# Shaping a minibinder for a chemoreceptor zinc-binding domain

Arginine and lysine make an awkward surface to bind: their charged tips need water or a polar partner, while their long hydrocarbon stems can be covered like any greasy side chain. This largely helical site, on a chemoreceptor zinc-binding domain-containing protein from Pseudomonadota, mixes such residues with serines and nonpolar patches. The problem is where to answer charge with charge, and where to rely on shape.

Target sequence: MNKADLLRVTRKAKSSHIRWRAYAQALVAGLDVPVDNAPVSHLSCGFGKWYYGEGARHLGHLDVYRNIETPHEILHDIYGCIHALIDDGKTEAATPMLEQLIGVSRTLLDAIQLLDREVMAMPDRHFPDHAAIHAGHMAEIPAGSSGFRALQAKAR

The starting binder has 63 residues and meets the site with two helices and the loop between them: MRPTPKTPAGRRRQRRELRPELEAIIKDVQDTFPETFGNSDDPEVVANKNEAVSFLRDEIAKL

The predicted pose of the binder on its target:
């Protein structure tokens, strides 16, 4: 994996989650949103699969990388809660959750941009392909914070 | 006052009130993309922005 591949992953993640923020606002305003924007867990989205897999193996030692986990999970949880409330006809209860979603969206986007900036500043010799020889021995890690600690135990 | 809402329960709102809300959402998208990506002409970035904006503009056109 090179810098261009990473930036493609994070660019897709940022743009997808900006769309979710817009669709959450539309839901609370009383619109139907396209079905392909239904909630999924933070583990099952395209970014989440990368984040707990290849991304964690190569970048899981970085503070800027680890700082993405919590806002990403919370964004997915709030988005799912808003959908569930709207599906139940509880639009007024969804309004305060929308305010939380917008704040978490900003936090998530900022966290991903910090990762992008740190990776872009790295020399190519520090990039995951050079260091990944040892990371290839990391077992797949279940979701959860302990998986990141296991990845970090490898010498990078 | 009963234009018949045929489908979503959320259609109780008057269309006059809804237009400014949808326009504010479009503004948020159009502000957030350059804050996040700069003035990128990357086709994937432009397409993702346009998906959200086009959805909202189509909904405004139905009002």

Every structure here is computed, and every effect on binding is a prediction rather than a measurement. Each mutant is made from, and compared with, the template, meaning the leading design at that point. Target residues are labelled as such; all others belong to the binder.

## The outer half of helix 2

The first edit is E51→M. The glutamate lies against target R19 and forms a salt bridge with it, but also sits near the like charge of target D36. Predicted affinity increases, and M51 enters the template. Methionine still rests on target R19, while N48 gains packing with that arginine and F55 with target D32. Covering the arginine's stem without bringing two acids together is probably worth more than the salt bridge.

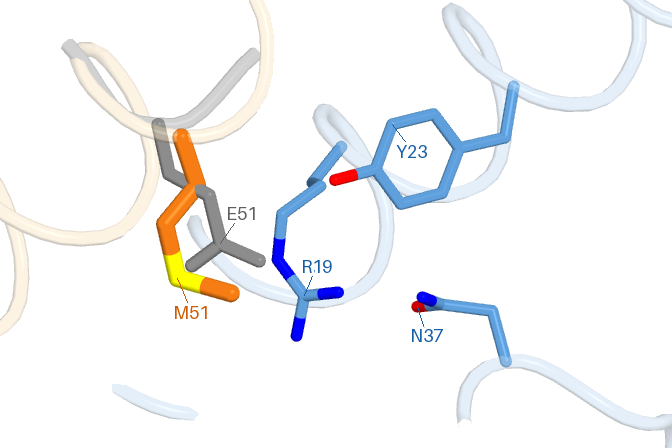
E51→M beside target R19, Y23 and N37, with the old side chain gray, the new one orange and target residues blue. Throughout, dashed lines are the polar contacts of just the one model drawn; the text counts only contacts that most of the models share.

E59→D shortens a side chain that leans on target L31 near the end of the helix. Predicted affinity falls steeply. The mutant cannot be placed on the target with confidence, so there are no new contacts to interpret. Aspartate's shorter reach and weaker preference for helices are possible causes.

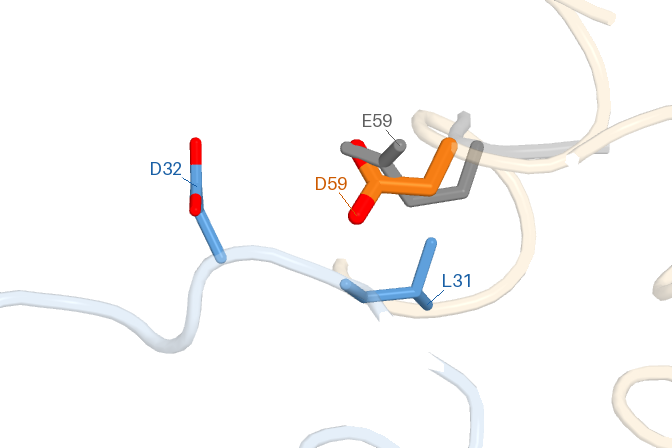
E59→D, shown with target L31 and D32.

## Helix 1 along target R21 and I18

D28→E lengthens the acid that forms a salt bridge with target R21. Predicted affinity is essentially unchanged, and the template keeps D28. Glutamate preserves the bridge and adds a hydrogen bond to target Q25; F37 also reaches target I18, and N48 target S16. The cost of ordering a more flexible side chain may cancel these additions.

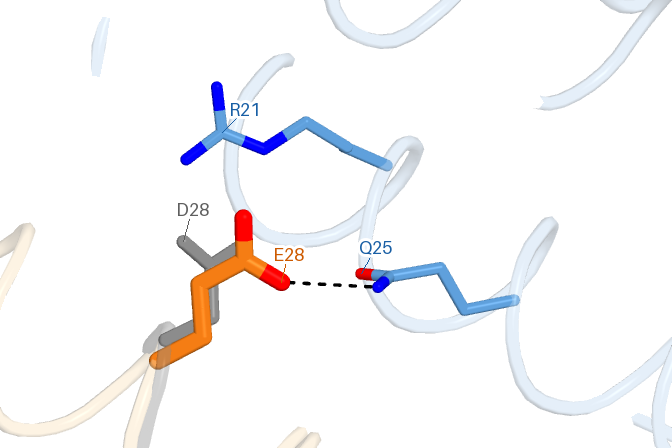
D28→E next to target R21 and Q25.

F33→A removes an aromatic ring that covers target S15 and I18. This mutant is a much poorer predicted binder. Alanine holds no lasting contact with the target. V29 and F37 now meet target I18, and T36 gains a backbone hydrogen bond with target K14, but N48 loses its packing with target R19 and F55 with target D32. The neighbors apparently cannot make up for the missing ring.

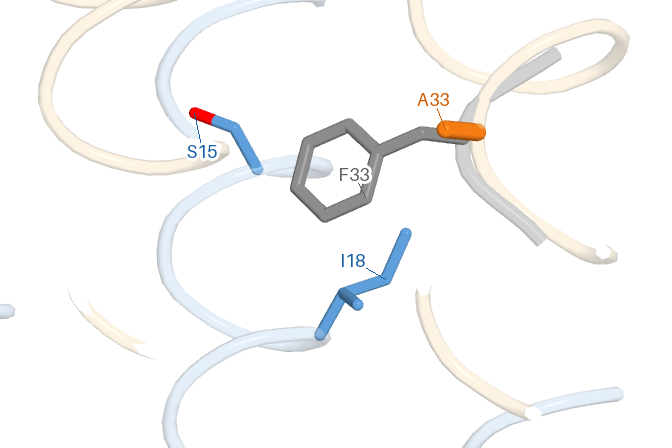
F33→A, with target S15 and I18.

F37→Y adds a hydroxyl to the ring lodged among target R11, K14 and S15. Predicted affinity decreases. Tyrosine instead lies against target K14, I18, L109 and Q113 and hydrogen-bonds to target D110, and the binder shifts. T36 leaves target K14, while V45, N48 and A52 pick up target S15, S16 and R19, respectively. Satisfying the hydroxyl may draw the ring out of a more favorable seat.

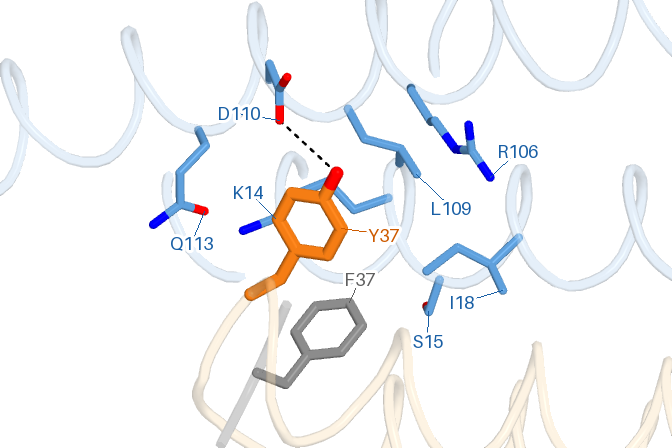
F37→Y among target K14, S15, I18, L109, D110 and Q113.

## The start of helix 2 and the N-terminus

V45→Q puts a longer, polar side chain where valine touches target R11. Predicted affinity falls by a wide margin. Glutamine contacts target R11 and S15, and A52 meets target R19, but D42 no longer nestles against target R11. The extra length likely disturbs the fit around that arginine.

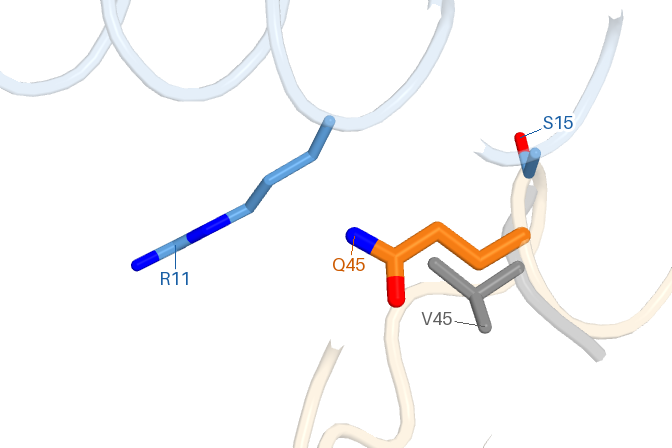
V45→Q near target R11 and S15.

M1→R changes the first residue, which sits in a loop and has no persistent target contact. Predicted affinity rises sharply, and R1 joins M51 in the template. Arginine finds no stable partner either. The only new contact is between A52 and target R19, which also appears in the unfavorable F37→Y and V45→Q mutants, so the contacts do not explain this gain.

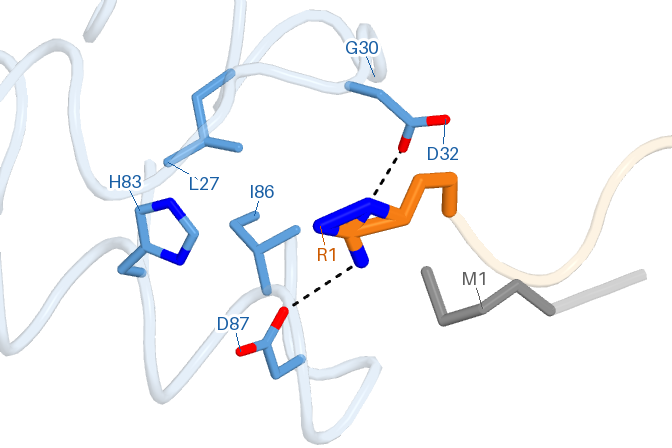
M1→R, with the old binder laid onto the new pose and target L27, G30, D32, H83, I86 and D87 drawn.

## Both helices around target S15

F33→M trades the ring over target S15 and I18 for a flexible nonpolar chain. The result is a poorer predicted binder. Methionine keeps target I18 but loses target S15, which suggests that greasiness alone cannot replace the broad face of phenylalanine.

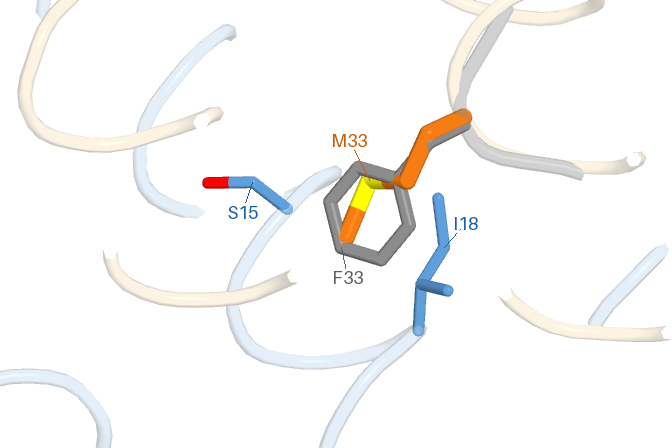
F33→M by target S15 and I18, with the old binder superimposed on the new pose.

E44→D trims a helix 2 acid that, in the current template, rests against target K12. Predicted affinity holds about level, and E44 stays. Aspartate keeps the lysine contact, and F37 gains one with target I18. The exact reach of this acid seems to matter little.

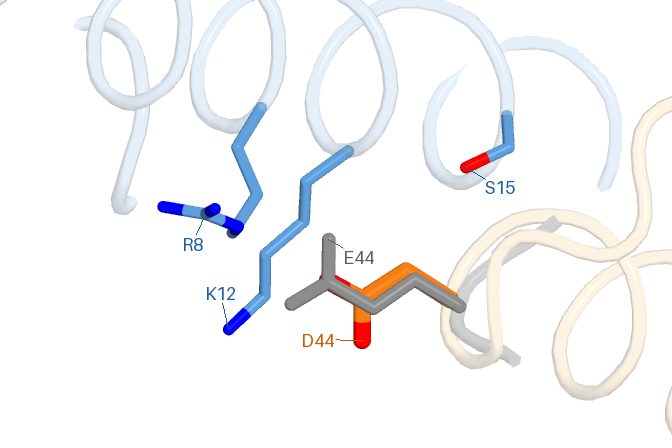
E44→D alongside target R8, K12 and S15.

V45→I adds one carbon to the branched side chain touching target R11. Predicted affinity decreases. Isoleucine touches the same arginine and no other contact changes, leaving no visible cause. Together with the glutamine result, this suggests that there is little room for anything larger than valine.

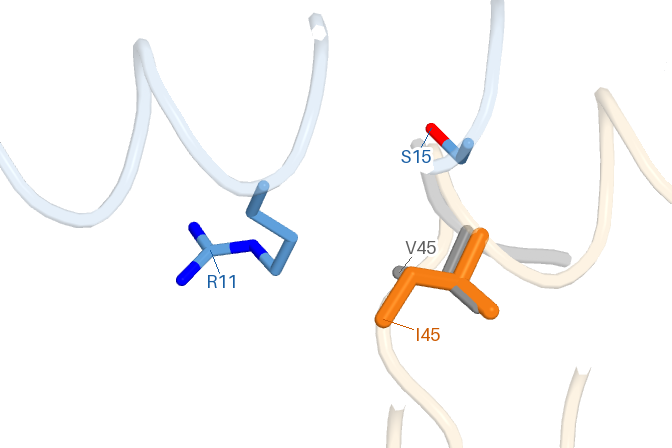
V45→I, shown with target R11 and S15.

A47→G removes the methyl group from a helix 2 residue that has no regular partner on the target. Predicted affinity falls. Glycine has no partner either, and the other contacts persist. The likely cost lies within the binder, since glycine's flexible backbone tends to destabilize helices.

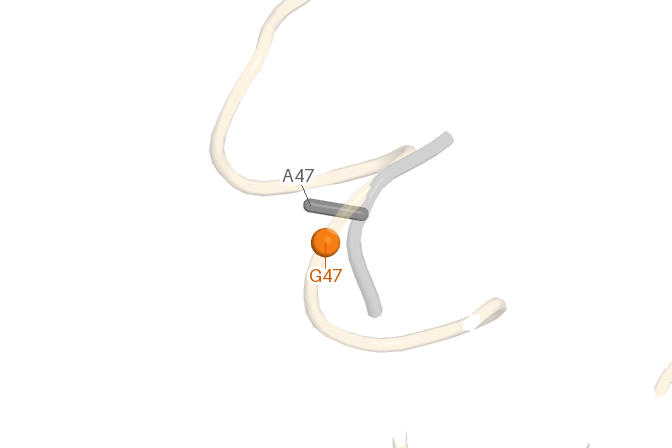
A47→G, with no target residue near enough to be drawn.

N48→R replaces an amide that sits against target S15 and hydrogen-bonds to target S15 and R19. The mutant is a far poorer predicted binder. Arginine lies along target K12 and S15, without those hydrogen bonds and with its charge close to the lysine's. L22 and I25 gain target A26, but D42 loses its packing with target R11. Repulsion and the lost hydrogen bonds probably both contribute.

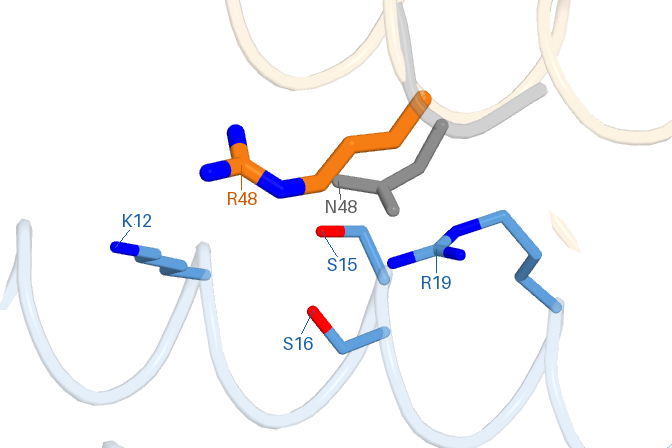
N48→R amid target K12, S15, S16 and R19.

F33→L offers target S15 and I18 a branched aliphatic group in place of the ring they touch. Predicted affinity decreases greatly. Leucine reaches both, and V29 joins it at target I18, yet packing disappears between L18 and target A29, T36 and target I18, and D42 and target R11. The ring's shape may therefore set how the whole binder sits.

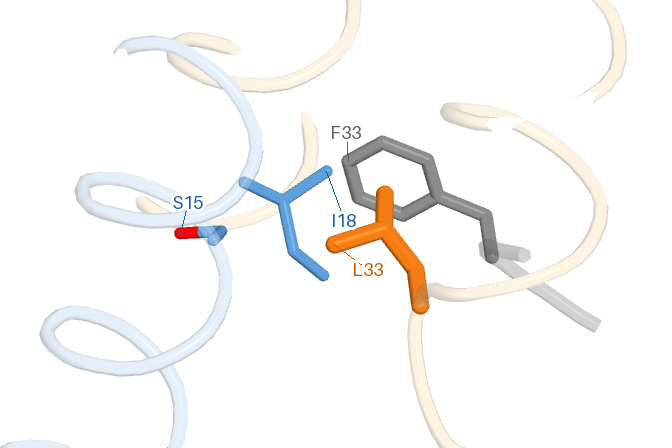
F33→L facing target S15 and I18.

## Target R19 and the ends of the site

M51→Q swaps the methionine lying on target R19 for a polar residue of similar length. Predicted affinity falls. Glutamine stays against the arginine and even hydrogen-bonds to it. With both glutamate and glutamine trailing methionine, this position appears to prefer nonpolar cover, perhaps because a polar bond here does not repay the loss of surrounding water.

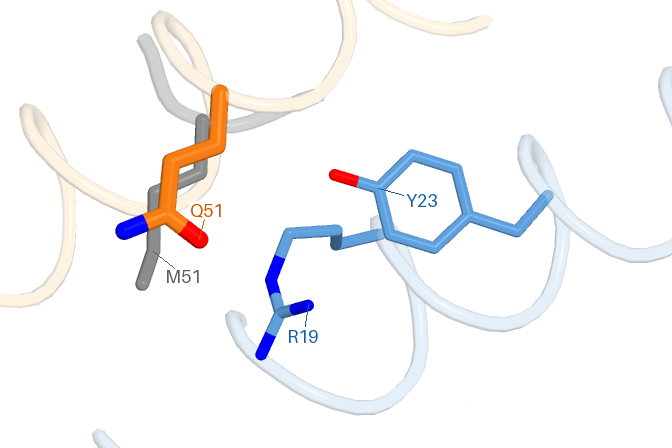
M51→Q next to target R19 and Y23.

D42→V takes the charge off the loop residue that lies against target R11 and forms a salt bridge with it. There is a large decrease in predicted affinity. Valine only grazes target R8, and L18 parts from target A29. V45 gains target S15 and N48 a hydrogen bond to target S16, but these seem a poor exchange for the charge pair anchoring the loop.

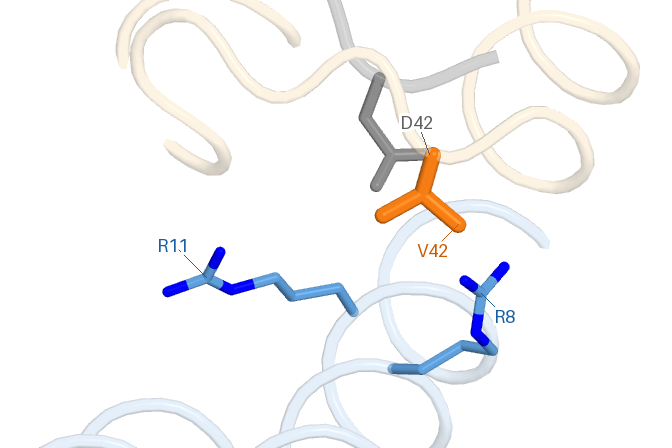
D42→V near target R8 and R11.

E21→L makes a helix 1 residue nonpolar where it just brushes target A29. This mutant is a poorer predicted binder. Leucine's contact is equally faint, although R2 now meets target G30. The contacts say little about why; a mostly exposed position may simply suit glutamate better.

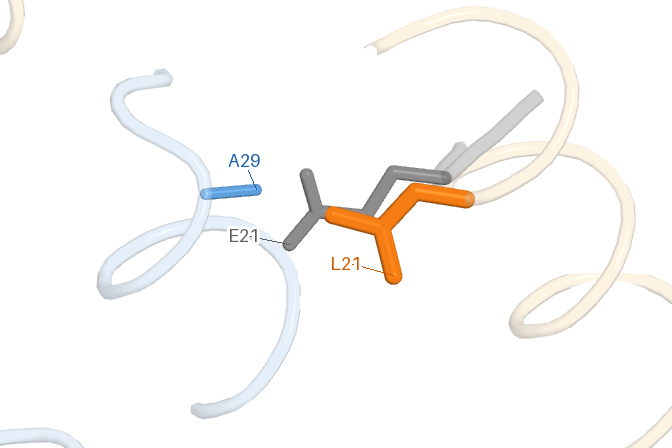
E21→L beside target A29.

## What the site asks of a binder

The best design overall is E51→M + M1→R, a far better predicted binder than the start, with a confidently modelled interface: RRPTPKTPAGRRRQRRELRPELEAIIKDVQDTFPETFGNSDDPEVVANKNMAVSFLRDEIAKL

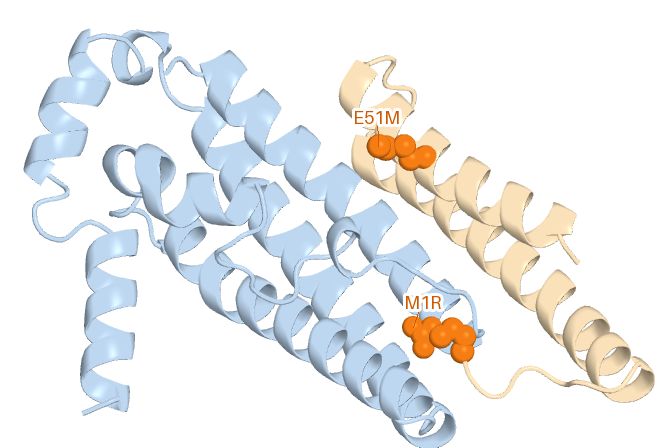
The whole final complex, with the target pale blue, the binder pale orange and the side chains changed by E51→M + M1→R as orange spheres.

The predictions favor phenylalanine at binder positions 33 and 37, covering target R11, K14, S15 and I18 between them. Around these rings they favor aspartate at 42 and a compact valine at 45 for target R11, and a hydrogen-bonding asparagine at 48 for target S15 and R19. The target's arginines call for different partners: target R11 and R21 pair with acids, whereas target R19 is better served by methionine at 51. Either acid serves at 28 and 44.

At the nonpolar end of the site, L18, L22, I25 and F55 cover target A22, Y23, A29, L31 and V33, though no edit tests them. Beside them, position 59 favors glutamate over aspartate. Residues with little or no contact matter too, with arginine preferred at 1, glutamate at 21 and alanine at 47.

The predictions argue against replacing or hydroxylating the central rings, enlarging residue 45, removing the loop's acid at 42, placing positive charge beside target K12, or putting glycine at 47. They also caution against chasing extra hydrogen bonds, since those added at 28, 37 and 51 bring no rise in predicted affinity.